The target is a BON domain-containing protein from Planctomycetota.

Target sequence: MIDMPLDDRVLTALERNPHIARRNLRFETSDGRVTLRGVVNTYYQKQMAQEALRHIDGVDEIANELEVCWG

Starting nanobody, numbered sequentially rather than by an antibody scheme: EVQLVESGGGVVQPGGSLRLSCAASGFTSNDDPLYWYRQAAGIERELIAAIRGDGTANYVDSVKGRFTISRDNSENTMYLQMNSLRAEDTGLYYCARRLRDPETGFYEVDLIWGQGTLVTVSS

Modelled complex:
Amino acid sequence: MIDMPLDDRVLTALERNPHIARRNLRFETSDGRVTLRGVVNTYYQKQMAQEALRHIDGVDEIANELEVCWG
Amino acid sequence: EVQLVESGGGVVQPGGSLRLSCAASGFTSNDDPLYWYRQAAGIERELIAAIRGDGTANYVDSVKGRFTISRDNSENTMYLQMNSLRAEDTGLYYCARRLRDPETGFYEVDLIWGQGTLVTVSS
């Protein structure tokens, strides 16, 4: 698992998490920084997306730009 | 729209080999990362191999040295060569493709999946 590039490890963490609404969720990685963008329906979903990335080796900073918008 | 179709699954004895294919149709980019996942019964599917547009390949430890991922951009097809197969390799094998959002260039988290091809390793 450590041999996978960071963006693949981030993708896996977000894609497999059943508590994260993947529709309209996007990301970008650069130099250890992960930026999250998109629209989620609750603050909990925004928090869960960030927490999924918290302990990934190589993630130095998370820029959580998700917007919370009641559907 | 992008569609993926896997093929090449089957029944094989331990120690045997199979080659899986994943053909894409629709609008694709040669830069799109491509993946193989597998799912054994009762288990969440797991990423096992990835290949970038430049051909750089990465594998999980359980398949390193036995499986080889490759891509042929001229045929819009990805392959997984599986050698030295073991009983624990039995499962459904899915190909997946990661697209970029055309407005922002960010990677979409929601992957494009194929329907899966079954690999059974048994005597």

All structures and binding changes here come from a computer model's assessment of predicted interfaces, not from measurement.

The first mutant carries E108Y in the binder's CDR3, and its predicted binding is greatly improved. The original glutamate only grazes the target's Leu11, Leu25 and Arg26, whereas the tyrosine rests against target Asn24 and Arg26. An aromatic ring offers a broad face to flat amide and guanidinium groups, which probably explains the gain. It comes even though binder Arg52 loses its salt bridge to target Asp7, and binder Asn58 and Arg98 lose hydrogen bonds to the target backbone. This mutant becomes the incumbent, the best design so far, on which further substitutions are made.

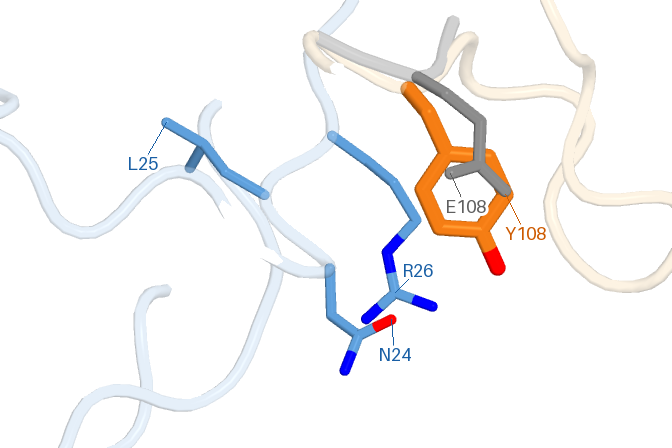
E108Y beside target Asn24, Leu25 and Arg26, with the old side chain in gray, the new one in orange and target residues in blue. The close-ups each come from a single predicted structure, whose polar contacts are dashed; the discussion ignores those that don't recur across predictions.

V109K, one position along, scores far below the incumbent. Valine nestles among the target's Leu14, Glu15, Arg22, Leu25 and Phe27, while its backbone hydrogen bonds to that of Leu25. With lysine, the model finds no reliable binding arrangement. The likely trouble is putting a long, charged side chain into a largely hydrophobic site.

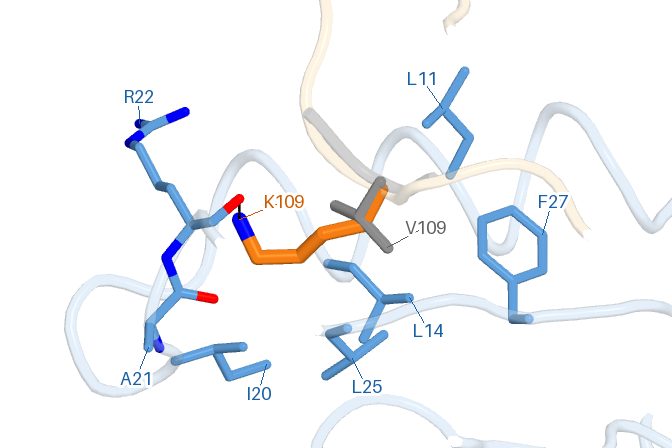
V109K among target Leu11, Leu14, Ile20, Ala21, Arg22, Leu25 and Phe27.

With Y108D, predicted affinity is much lower. The ring that lies against target Asn24 and Arg26 is gone, and the complex is too uncertain to assign new contacts. An acid near an arginine may look attractive, but aspartate is short and presumably cannot replace the ring's contact surface.

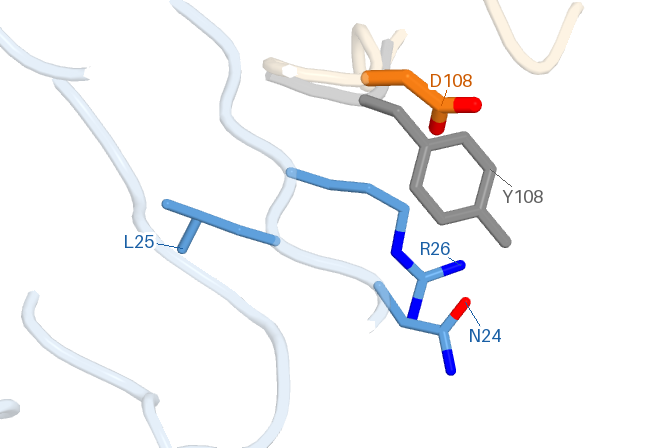
Y108D next to target Asn24, Leu25 and Arg26.

The neutral counterpart, Y108N, is predicted to bind far more weakly than the incumbent. Asparagine makes only glancing contact with target Leu11, Leu25 and Arg26, much as the starting glutamate does. Binder Arg52 regains its salt bridge to target Asp7, but that does not compensate. Since a neutral side chain also fares poorly, the missing ring is a better explanation than charge alone, and Tyr108 stays.

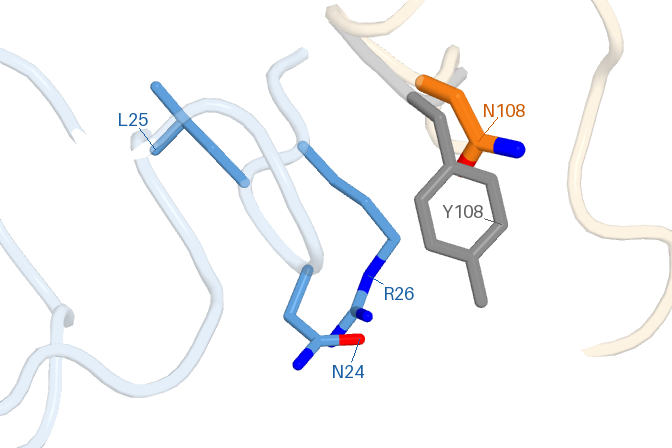
Y108N with target Asn24, Leu25 and Arg26.

R98M, near the start of CDR3, improves predicted binding. Arginine forms a salt bridge with target Asp7 and leans on target Leu11 and Phe27. Methionine keeps the hydrophobic contacts, while binder Arg52 takes over the pairing with Asp7. A flexible, nonpolar side chain plausibly suits this patch better than a charged one. Binder Asp101 loses its hold on target Arg26, and binder Tyr108 slips away from target Asn24, but the balance is favorable and R98M is carried forward.

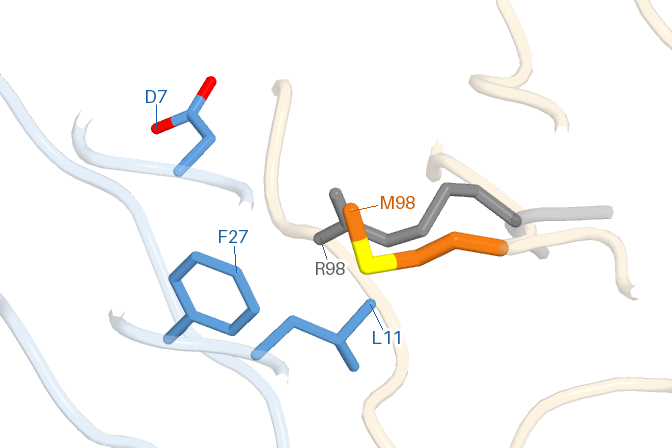
R98M near target Asp7, Leu11 and Phe27.

L111K, toward the other end of CDR3, sharply reduces predicted binding. The incumbent's leucine sits against Leu11 on the target's helix, and the lysine mutant cannot be placed on the target with confidence. Charge is probably unwelcome at this leucine-to-leucine contact.

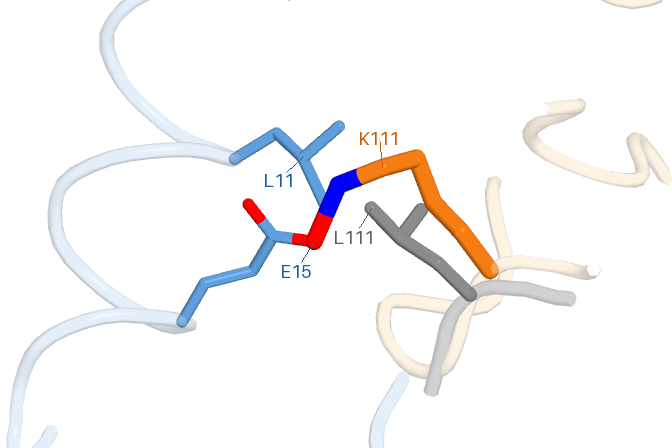
L111K alongside target Leu11 and Glu15.

The CDR3 mutant F106H scores well below the incumbent. Phenylalanine spreads over the target's strands, touching Arg26, Phe27, Glu28, Thr35 and Arg37. Histidine adds a hydrogen bond to Glu28 but no longer reaches Arg26 or Thr35. The smaller, more polar ring seems to give up more in packing than the new bond returns.

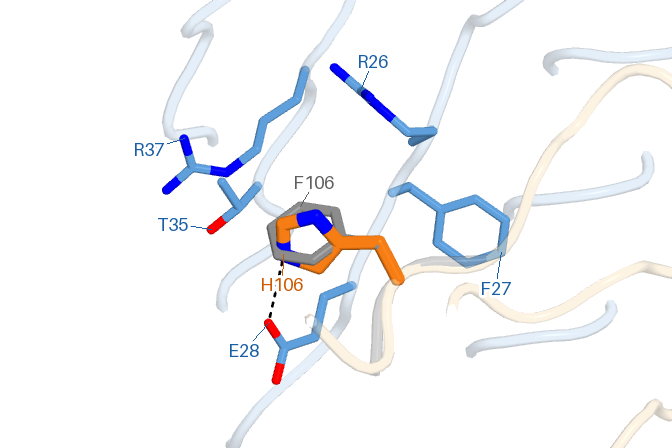
F106H over target Arg26, Phe27, Glu28, Thr35 and Arg37.

T104D, in the same loop, gives higher predicted affinity. Threonine hardly reaches target Glu28, whereas aspartate forms salt bridges with target Arg26 and Arg37. Binder Asp101 also recovers its bridge to Arg26, and framework Glu44 pairs with target Arg16. The likely benefit is that a nearly idle position now complements a basic patch while binder Phe106 keeps its contacts. T104D joins E108Y and R98M in the incumbent.

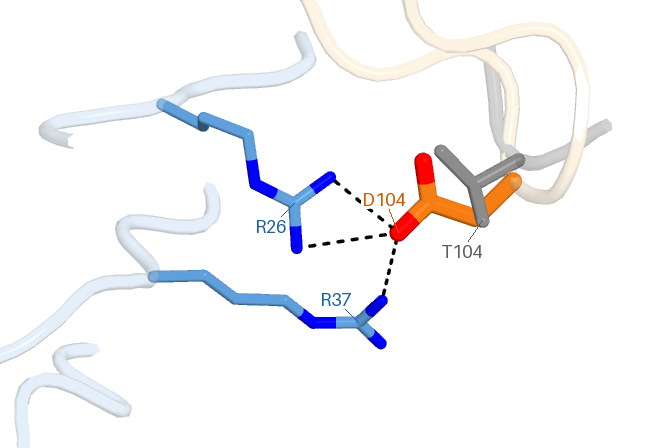
T104D with target Arg26 and Arg37.

Y107F leaves predicted binding essentially unchanged. Either ring at this CDR3 position touches target Phe27, and the main-chain hydrogen bond to that residue persists. Phenylalanine adds contact with target Asp7, while changes elsewhere are mixed, including the loss of the salt bridge between binder Arg52 and target Asp8. The hydroxyl appears dispensable, but removing it brings no clear advantage, and the incumbent keeps Tyr107.

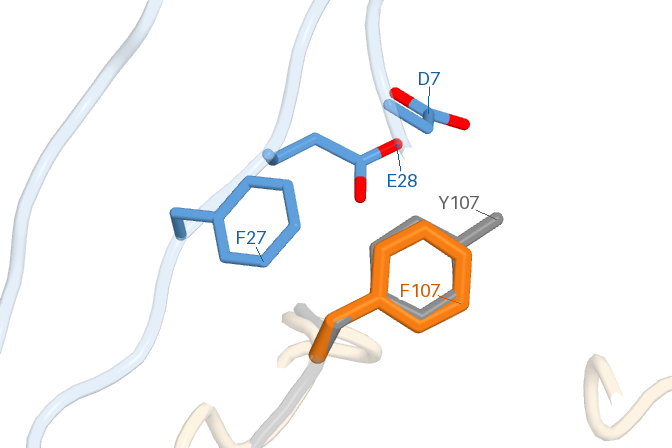
Y107F beside target Asp7, Phe27 and Glu28.

In CDR2, R52Y lowers predicted affinity. The incumbent's arginine forms salt bridges with target Asp7 and Asp8. Tyrosine instead lies against target Pro5 and Asp8 and hydrogen bonds to the latter, while binder Lys64 loses its bridge to target Asp3. A neutral hydrogen bond donor seems only a partial substitute for a positive charge facing this acidic stretch.

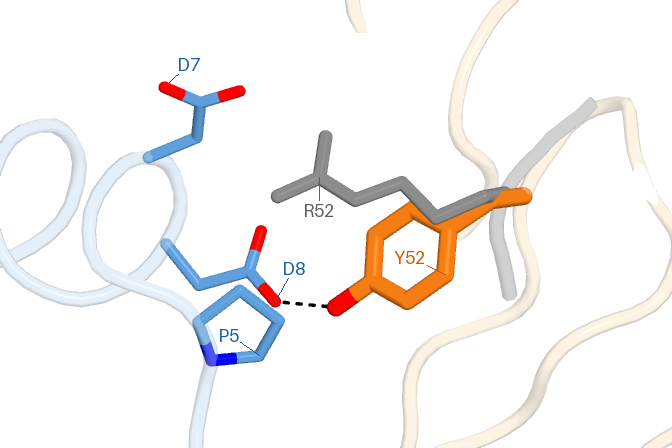
R52Y near target Pro5, Asp7 and Asp8.

The F106W mutant is predicted to bind much more weakly. Tryptophan touches the same target residues as phenylalanine and adds a hydrogen bond to target Glu28, and the only loss is the packing of binder Arg52 against target Asp7. These contacts do not explain so large a drop, though the bulkier ring may fit less comfortably.

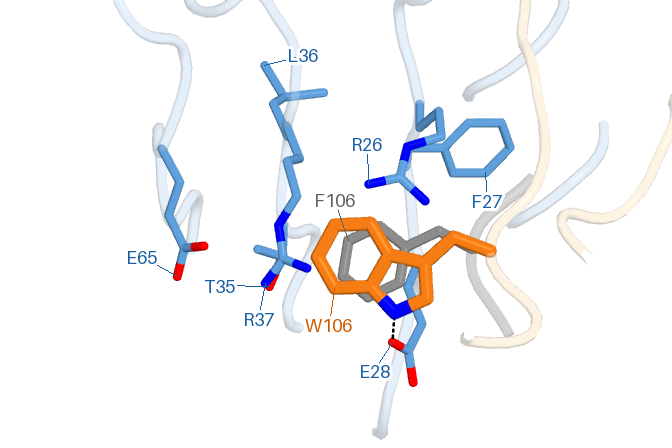
F106W with target Arg26, Phe27, Glu28, Thr35, Leu36, Arg37 and Glu65.

R52I scores far below the incumbent. The salt bridges to target Asp7 and Asp8 disappear, and isoleucine finds no lasting contact in their place. Binder Lys64 again parts from target Asp3. Isoleucine offers these acids neither a charge nor a side-chain hydrogen bond, which may be why it costs more than tyrosine does.

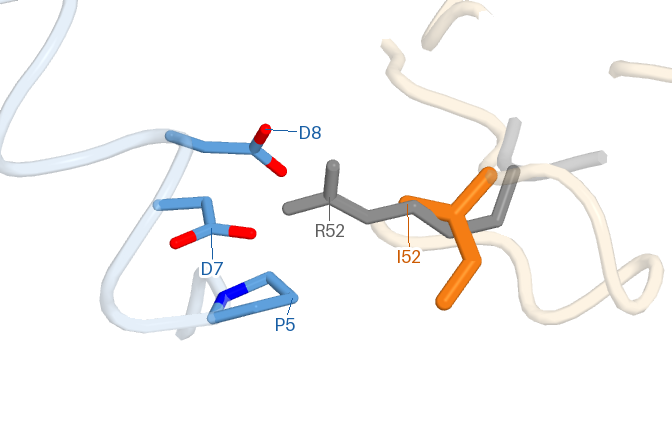
R52I opposite target Pro5, Asp7 and Asp8.

Back in CDR3, F106Q gives much lower predicted affinity. Phenylalanine covers target Arg26, Phe27, Glu28, Thr35 and Arg37, but with glutamine the model cannot settle on how the two proteins meet. A flexible, polar side chain probably cannot supply the ring's flat packing surface. Together with the histidine and tryptophan mutants, this suggests that both the size and the nonpolar character of phenylalanine matter here.

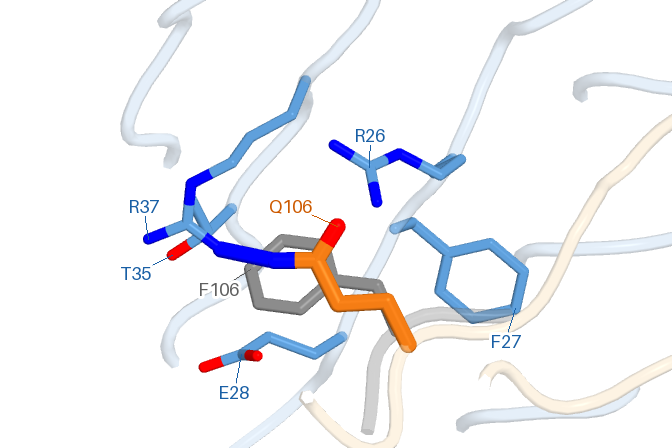
F106Q facing target Arg26, Phe27, Glu28, Thr35 and Arg37.

With M98D, predicted binding is strongly reduced. Methionine lies against target Leu11 and Phe27, but aspartate does not consistently touch the target at all. Binder Tyr35 also loses its hydrogen bond to target Asp8, and new framework contacts with target Asp8, Thr12 and Arg16 do not make up the difference. A short acid is probably a poor match for a hydrophobic patch with acidic neighbors.

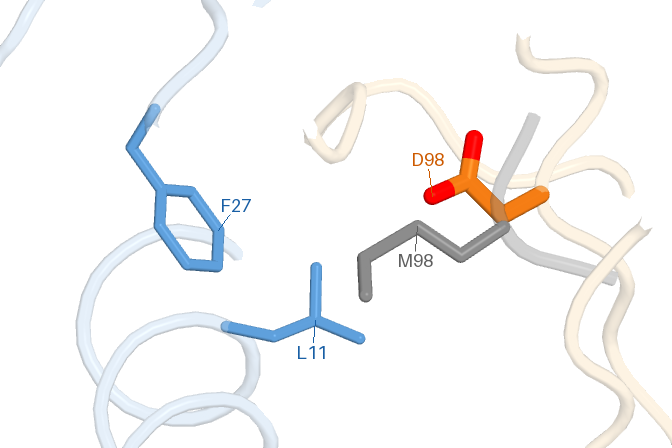
M98D next to target Leu11 and Phe27.

The double mutant with T28I in CDR1 and Y108W in CDR3 is predicted to bind more tightly. Binder position 28 has no persistent contact with the target as either threonine or isoleucine. At 108, tyrosine by now rests only on target Arg26, while tryptophan reaches Asn24 as well. Binder Tyr107 also gains contact with target Asp7, although the bridge from binder Glu44 to target Arg16 is lost. The larger ring is a plausible contributor, but neither substitution is tested alone, so the credit cannot be assigned. Both pass into the incumbent.

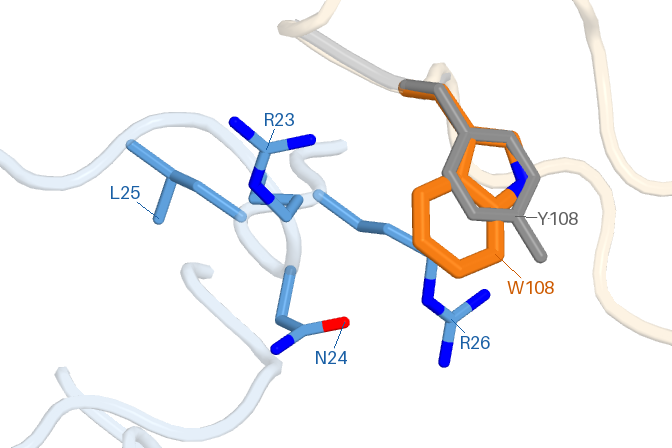
Y108W beside target Arg23, Asn24, Leu25 and Arg26.

For L111Y, predicted affinity is far lower. Tyrosine touches target Leu11 just as leucine does, but other contacts give way: binder Tyr35 loses target Leu11, binder Met98 loses target Phe27, and binder Trp113 loses target Glu15. The bigger side chain may be unsettling the surrounding packing. Taken with L111K, this suggests that the position suits a nonpolar residue of moderate size.

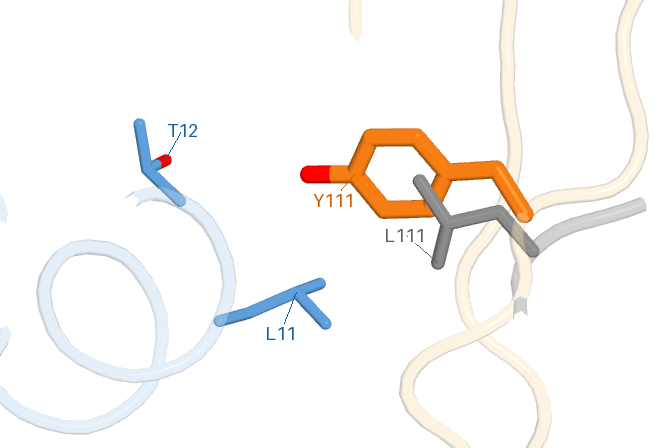
L111Y near target Leu11 and Thr12.

M98Q greatly reduces predicted binding. Glutamine is close to methionine in length, yet it only skims target Leu11 and Phe27, where methionine makes full contact. A salt bridge appears between binder Arg45 and target Glu15 without rescuing the mutant. Reach alone is apparently not enough, and the polar amide probably suits this surface less well than methionine's thioether.

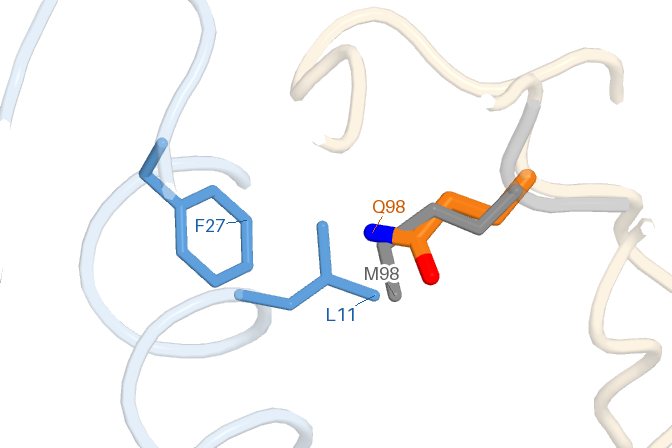
M98Q with target Leu11 and Phe27.

The CDR3 substitution D110Y gives a mutant that scores far below the incumbent. Aspartate sits against target Arg23, whereas tyrosine leaves it and merely brushes target Leu11. Binder Trp113 also loses contact with target Glu15. Asp110 forms a salt bridge with target Arg22 in the starting design, so a small acid may be valuable near these arginines even when no direct bridge is modelled. The aspartate stays.

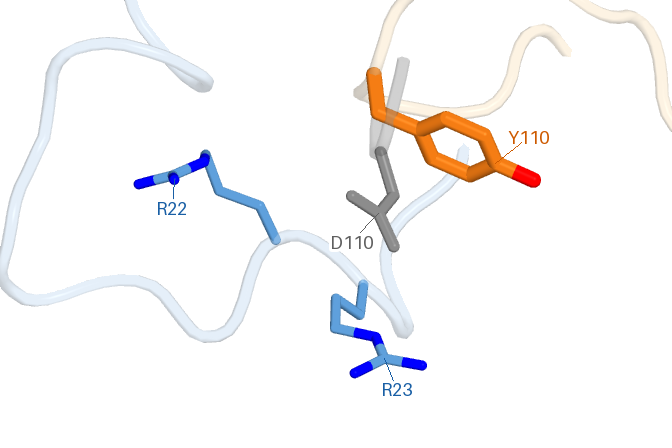
D110Y alongside target Arg22 and Arg23.

The best design overall carries T28I, R98M, T104D and E108W, the last by way of tyrosine. It scores far above the starting nanobody, and its interface is predicted with confidence.

Final sequence: EVQLVESGGGVVQPGGSLRLSCAASGFISNDDPLYWYRQAAGIERELIAAIRGDGTANYVDSVKGRFTISRDNSENTMYLQMNSLRAEDTGLYYCARMLRDPEDGFYWVDLIWGQGTLVTVSS

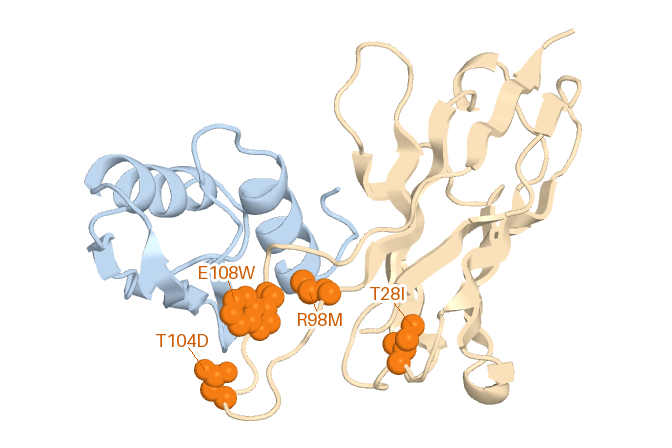
The whole final complex, with the target in pale blue, the binder in pale orange and the side chains that differ from the start as orange spheres.

The predictions favor a binder whose CDR3 runs along the target's strand, with binder residues 107 and 109 making backbone hydrogen bonds to target Phe27 and Leu25. Around that pairing, they favor nonpolar side chains of the right size: binder Met98, Val109 and Leu111 cover the patch formed by target Leu11, Leu14, Leu25 and Phe27. The binder's aromatic positions each have their own preference. Phenylalanine is far ahead of histidine, tryptophan and glutamine at 106, tyrosine and phenylalanine do about equally well at 107, and 108 favors a broad ring, tyrosine or tryptophan, against target Asn24 and Arg26.

Around this core, the model prefers complementary charges. Binder Arg52 faces target Asp7 and Asp8, binder Asp104 pairs with target Arg26 and Arg37, and binder Asp110 lies by target Arg22 and Arg23. Binder Tyr35, Lys64 and Asp101 add polar contacts, though none is tested by substitution.

The changes to avoid, by these predictions, are charged or polar side chains in the hydrophobic patch, small polar residues at 108, bulkier rings at 106 or 111, and loss of the charge at 52 or 110. An added hydrogen bond at 52 or 106 does not make up for a side chain that otherwise matches the target less well.